Point mutations in a minibinder against Rhodothermus FliT

The starting design was a 66-residue minibinder modelled with two helices lying against the flagellar protein FliT from Rhodothermus.

Target sequence: MSEHDTLALLREILDLGEAVEQALINHEFEKLQELVSRRGTLVEQLRDHEPPNGFDPEWEVLRVALTAQHRRLQELLSQTEQRLTRSLVELEQYKQARQHYQEETAPKRSVLRAGLQG

Starting design: SPAARARARAELERMQRILARLRANLAHGEREGDEENRELERQLRHLIEALASLIEQMEPINRFLN

In silico complex, binder last:
């Protein structure tokens, strides 16, 4: 694949990554699945490409930007995972309590929705 | 880095185990009144799958950049 095609692919991956970051930050999880799927399709295409040589200024800009995005995404993933784990544990505890004691409380659903939706 | 990749795989496996437990618990509620629970389980499954896919994308990108 040409270096022009490779740089265009990397720019698309960077752009979709930004949309994924925003969806995670804003807890827009309905959008997240589509955005991640589209990004994954482009990432699979990288297998047919070679990294540009180290003298291309656009390659250097993209490499730096993608590296920074990678770090931000790792942090956002960690934060989202921690929130999801807490919500799942609370939901599991609510279900166990409901099975032993039929108490009408809706707060467990509200807690889960707030954790997922923001 | 190999350490960051190992952490990402461990987080993915932990989330998949939690989802499996949630799915087993929700399967006991197949009565009509559990439609809200099934919708929540579906939303959670989709979110966990999206997070897992995102984690899997990080390694190919990192290899390409390095």
């Amino acid at each position: 694949m040409s270096e022009h095609d490779t740089l265009a692919l990397l720019r698309e991956i960077l752009d979709l990554g930004e949309a994924v970051e925003q969806a995670l930050i804003n807890h827009e999880f309905e959008k997240l699945q589509e955005l991640v799927s589209r990004r994954g399709t482009l990432v699979e295409q990288l297998r047919d490409h070679e990294p540009p040589n180290g003298f291309d200024p656009e390659w250097e800009v993209l490499r730096v930007a993608l590296t920074a995005q990678h770090r931000r995404l790792q942090e956002l993933l960690s934060q989202t995972e921690q929130r999801l784990t807490r919500s799942l544990v609370e939901l599991e505890q609510y279900k166990q309590a409901r099975q032993h004691y039929q108490e009408e409380t809706a707060p467990k659903r509200s807690v889960l929705r707030a954790g997922l939706q923001g | 880095s190999p350490a960051a990749r190992a952490r990402a795989r461990a987080e993915l496996e932990r989330m998949q185990r939690i989802l499996a437990r949630l799915r087993a618990n929700l399967a006991h509620g197949e009565r009509e009144g559990d439609e809200e629970n099934r919708e929540l389980e579906r939303q959670l499954r989709h979110l966990i799958e999206a997070l897992a896919s995102l984690i899997e994308q990080m390694e190919p990108i990192n290899r390409f950049l390095n």

Helix 2 supplied most of the interface, running from binder Leu47 on target Phe29 to binder Phe64 in a pocket that included target Leu10, Leu46 and Trp59. Helix 1 lay along target Glu81, Leu91 and Lys95. All structures and binding effects described here were computed, and none was measured. Each candidate was made from, and compared with, the best design so far, called the parent.

1. E49A removed a helix 2 glutamate that only grazed target Gln33. Predicted binding was unchanged, and the parent was kept. Ala49 made no lasting target contact, suggesting that neither side chain contributed much in this pose.

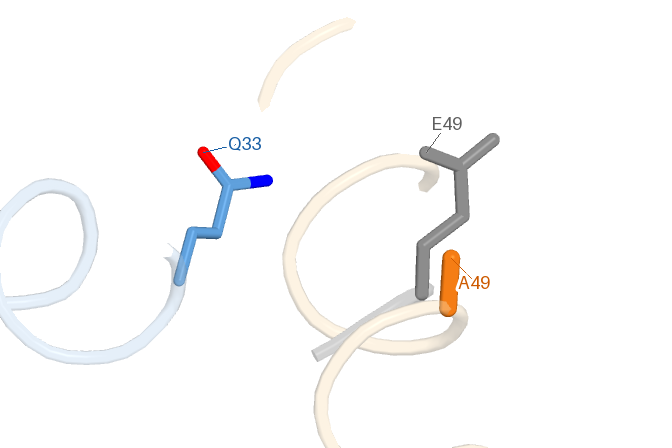
E49A near target Gln33, with the old side chain gray, the new one orange and target residues blue. Here and below, any dashes link polar atoms that lie close in one sampled model; the discussion ignores those that don't recur across predictions.

2. R14V replaced a helix 1 arginine that formed a salt bridge with target Glu81. The mutation was predicted to be tolerated but was not adopted. Val14 packed against the same glutamate, so the charge pairing appeared dispensable.

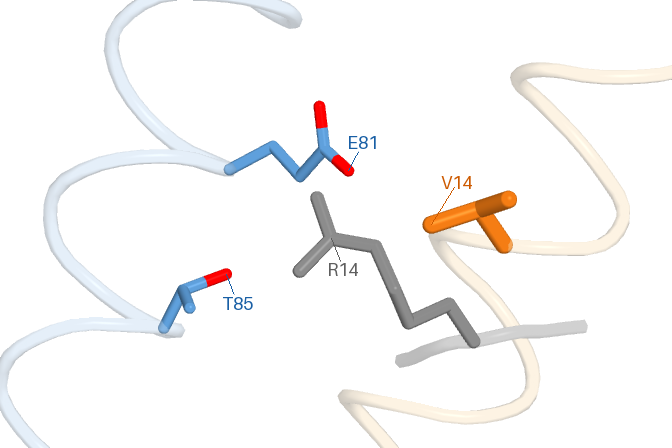
R14V with target Glu81 and Thr85.

3. E36W put a large aromatic residue early in helix 2, where glutamate had no stable target contact. Computed binding stayed level, and the parent remained. Trp36 lay against target Leu91 and Lys95 in a shifted pose. Packing lost at target Val20, Thr80 and Leu84 may have offset this gain.

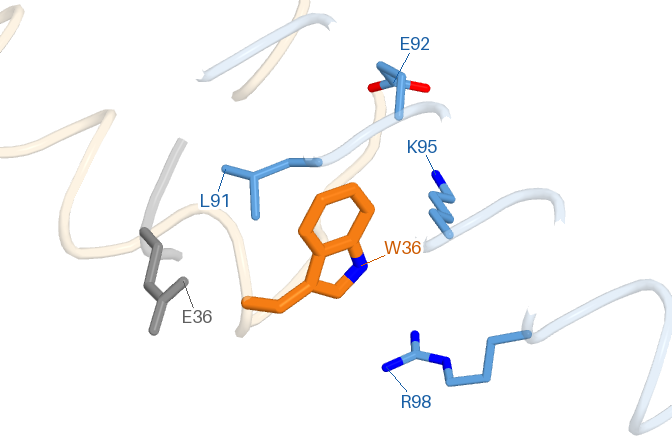
E36W with target Leu91, Glu92, Lys95 and Arg98, the old binder laid onto the new pose.

4. F64M exchanged the ring in the pocket at the end of helix 2 for a flexible side chain. The candidate was an equivalent predicted binder and was set aside. Met64 still reached target Leu46, His49, Glu50 and Pro51, but not Thr6, Leu10 or Trp59. Partial hydrophobic filling apparently sufficed.

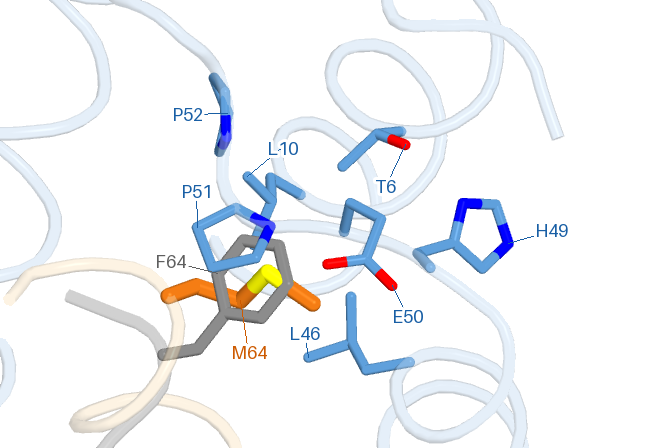
F64M among target Thr6, Leu10, Leu46 and His49 to Pro52.

5. E36K reversed the charge of binder Glu36, which lacked a consistent target partner. Predicted binding did not change, nor did the parent. Lys36 found no partner either, consistent with a position that mattered little in the starting design.

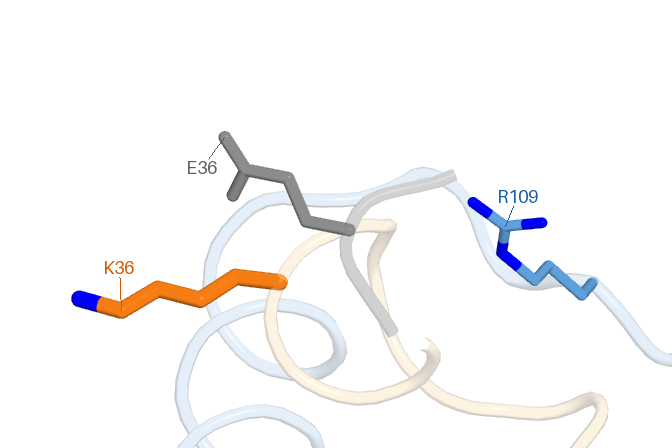
E36K with target Arg109.

6. R14K substituted a shorter basic residue for the arginine paired with target Glu81. It was predicted to be tolerated and was not retained. The pose moved, and Lys14 packed against target Gln74. As with valine, losing the salt bridge seemed to cost little.

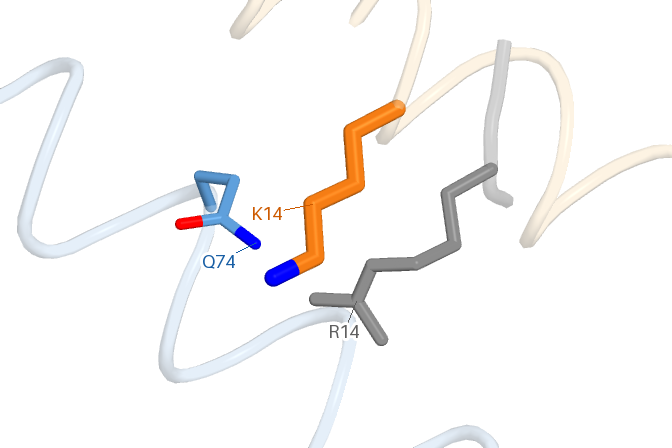
R14K with target Gln74, the old binder laid onto the new pose.

7. Q57M replaced a helix 2 glutamine that hydrogen-bonded to target Arg39 and the Val36 backbone, and touched Arg39, Gly40 and Val43. The mutation was predicted to strengthen binding, and this candidate became the parent. Met57 gave up the hydrogen bonds and lay across target Gly40, Val43 and Glu44. The binder also shifted, bringing its Met15 to target Gln74 and its Ile18 to target Ser78 and Glu81. Methionine can cover the shallow surface over a helical glycine, but the benefit may have come as much from the new pose.

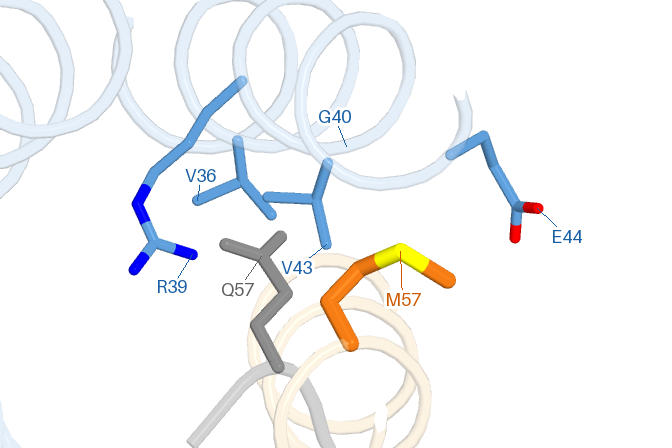
Q57M with target Val36, Arg39, Gly40, Val43 and Glu44.

8. E49A was tested in the new parent, where binder Glu49 packed against and hydrogen-bonded to target Gln33. Computed binding went up, making Q57M+E49A the parent. Ala49 kept the packing without the hydrogen bond, and other contacts were unchanged, so they did not explain the gain. Alanine's helix preference and lower desolvation cost may have mattered once this position sat against the target, as it scarcely did in candidate 1.

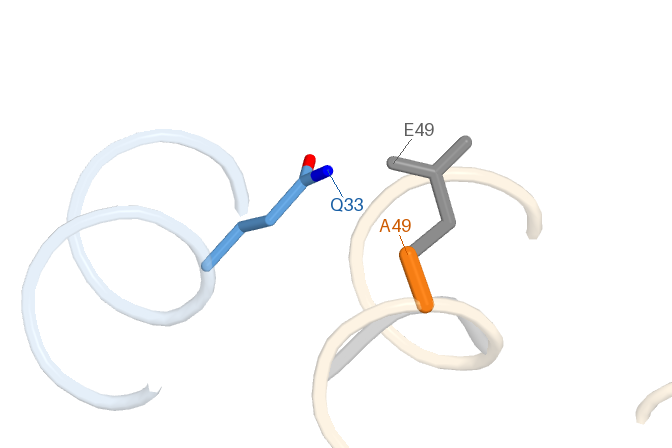
E49A beside target Gln33.

9. N37A shortened a helix 2 asparagine in marginal contact with target Leu91 and Lys95. The candidate was a poorer predicted binder and was dropped. Ala37 only brushed Leu91, while binder Glu11, Arg14 and Met15 lost contact with target Gln74. Binder Arg14 paired with target Glu81, but binder Glu11 also approached that acid, possibly adding repulsion.

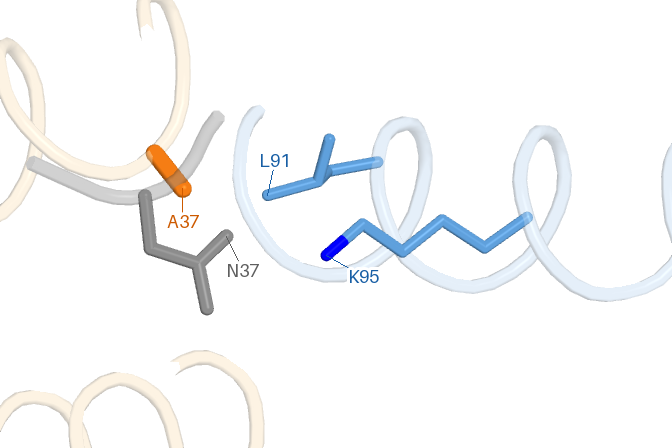
N37A with target Leu91 and Lys95.

10. Q43Y enlarged a helix 2 residue that rested on target Phe29. Predicted binding was greatly reduced, and glutamine was kept. Tyr43 hardly reached Phe29, and the shifted binder lost salt bridges from its Asp34 and Glu36 to target Lys95 and Arg98. The rigid ring probably did not fit the parent's pose.

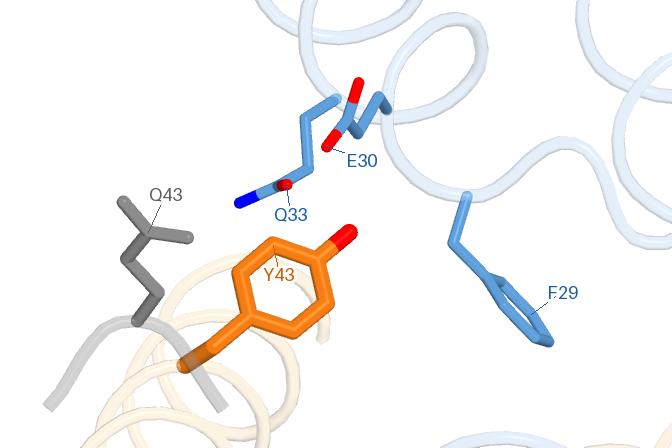
Q43Y with target Phe29, Glu30 and Gln33, the old binder laid onto the new pose.

11. H46V replaced a helix 2 histidine that lay against target Phe29 and Glu30 and hydrogen-bonded to Gln33. It was predicted to be highly damaging and was discarded. Val46 touched Phe29 and Gln33 but lost the hydrogen bond and the Glu30 contact. This partly polar patch probably suited a ring able both to pack and to hydrogen-bond.

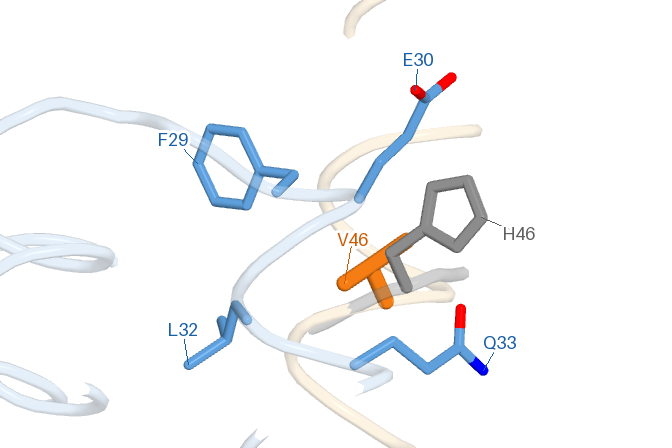
H46V with target Phe29, Glu30, Leu32 and Gln33.

12. E11A truncated a helix 1 glutamate that leaned on target Gln74. Computed binding went down sharply, so the parent stood. Ala11 had no stable target contact, and binder Arg14 and Met15 moved from target Gln74 to Glu81. The longer side chain may have helped hold helix 1 in register.

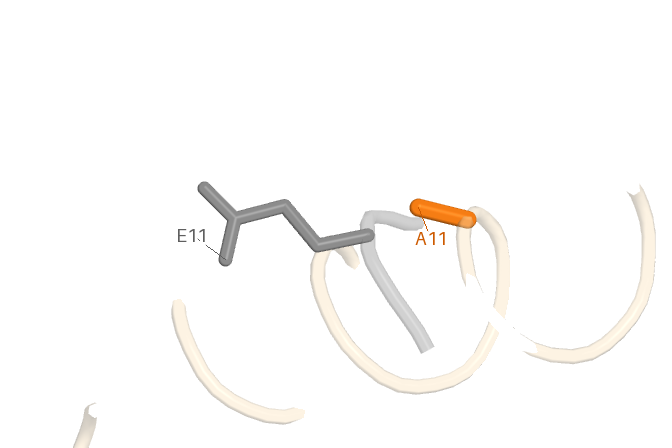
E11A, with the old binder laid onto the new pose and no target residue near enough to draw.

13. H28E introduced an acid in helix 1, where histidine lightly touched target Glu92. The mutation was predicted to weaken binding and was not kept. Glu28 formed salt bridges with target Lys95 and Arg98, but the pose changed and helix 1 lost its contacts with target Gln74. The new charge pairs may have drawn the binder into a less favorable position.

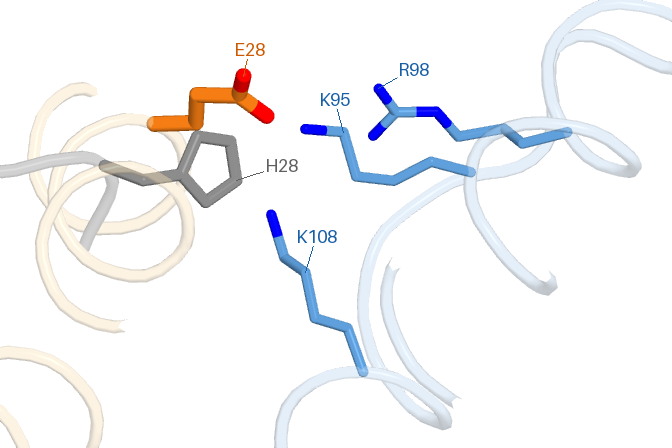
H28E with target Lys95, Arg98 and Lys108, the old binder laid onto the new pose.

14. A50T added a branched, polar side chain where helix 2 met target Leu32 and Val36. This much poorer predicted binder was rejected. Thr50 kept both contacts and added target Gln33, but the binder shifted, losing its Arg14 hydrogen bond to target Gln74 and its Asp34 salt bridge to target Lys95. The extra bulk probably prevented close approach of the helices.

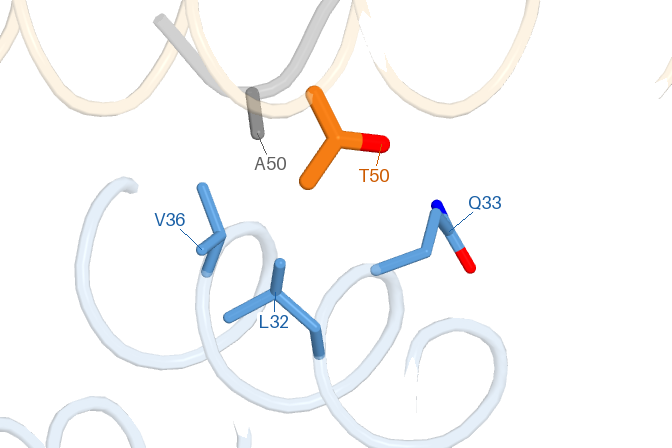
A50T with target Leu32, Gln33 and Val36.

15. A50N placed an amide at the same position, facing target Leu32 and Val36. Predicted binding was severely reduced, and alanine stayed. The binder could not be placed reliably, so no new contacts could be assigned. Like threonine, asparagine was probably too large or too polar for this hydrophobic spot.

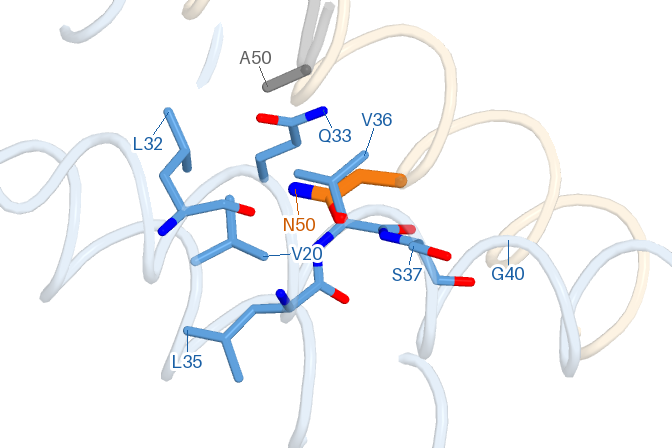
A50N laid onto the parent's pose, with nearby target residues including Leu32, Gln33 and Val36.

16. G29L added a side chain late in helix 1, where glycine made no persistent target contact. The mutation was predicted to be advantageous and was carried forward. Leu29 packed against target Leu88, while binder Glu11 and Asn37 gained hydrogen bonds to target His70 and Lys95, respectively. Covering a hydrophobic residue and stiffening the helix could both have contributed.

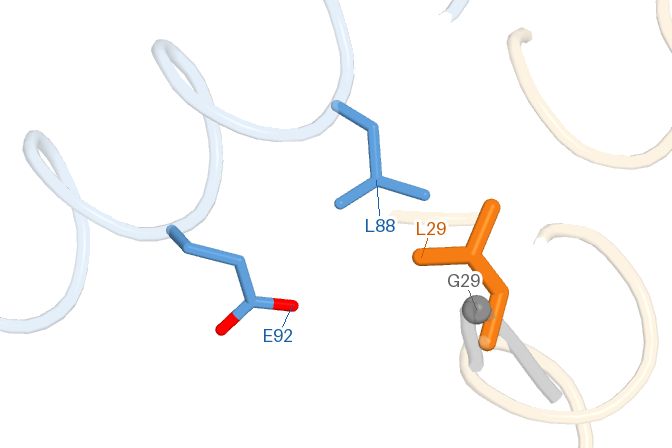
G29L with target Leu88 and Glu92.

17. M57Q restored glutamine in place of the methionine lying on target Gly40, Val43 and Glu44. Predicted binding was essentially unchanged, and the parent kept Met57. Gln57 regained its hydrogen bonds to target Arg39 and the Val36 backbone. Methionine's earlier advantage thus seemed to depend on context, perhaps because Ala49 and Leu29 now supported the pose.

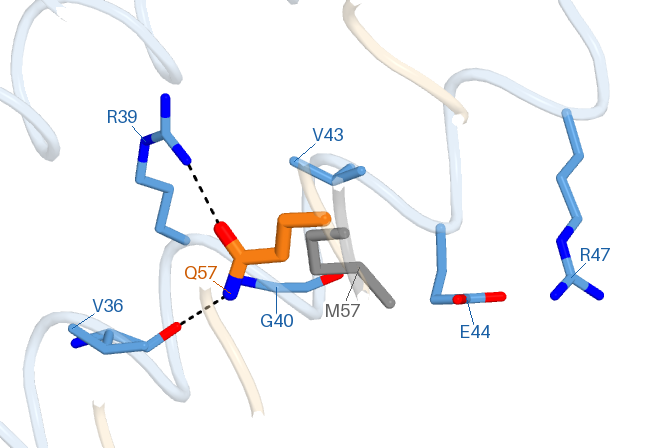
M57Q with target Val36, Arg39, Gly40, Val43, Glu44 and Arg47.

The best design overall was candidate 16, G29L+E49A+Q57M, a far better predicted binder than the starting design, with a confidently modelled interface.

Final design: SPAARARARAELERMQRILARLRANLAHLEREGDEENRELERQLRHLIAALASLIEMMEPINRFLN

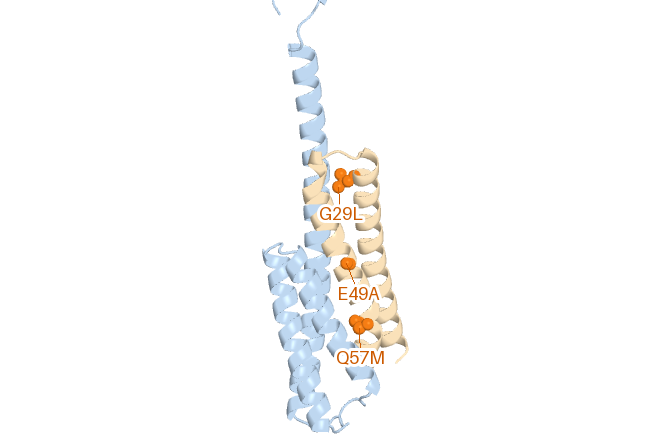
The final complex, with the target pale blue, the binder pale orange and side chains that differ from the start as orange spheres.

Taken together, the predictions favored a closely fitting helix 2, with a small Ala50 against target Leu32 and Val36, a hydrogen-bonding His46 at target Gln33, and a flexible Gln43 on target Phe29. Binder Leu47, Leu51, Leu54 and Ile61 supplied hydrophobic packing but were not varied. Alanine was preferred at binder position 49 once Met57 was present. Position 57 ultimately accepted methionine or glutamine, and position 64 accepted phenylalanine or methionine in the starting design.

Along the target helix from His70 to Arg98, the predictions favored binder Glu11 at target Gln74, binder Leu29 on target Leu88 and binder Asn37 near target Lys95. On the binder, they disfavored larger polar residues at position 50, tyrosine at 43, valine at 46, truncation at 11 or 37, and glutamate at 28, whose new salt bridges came with a displaced helix 1.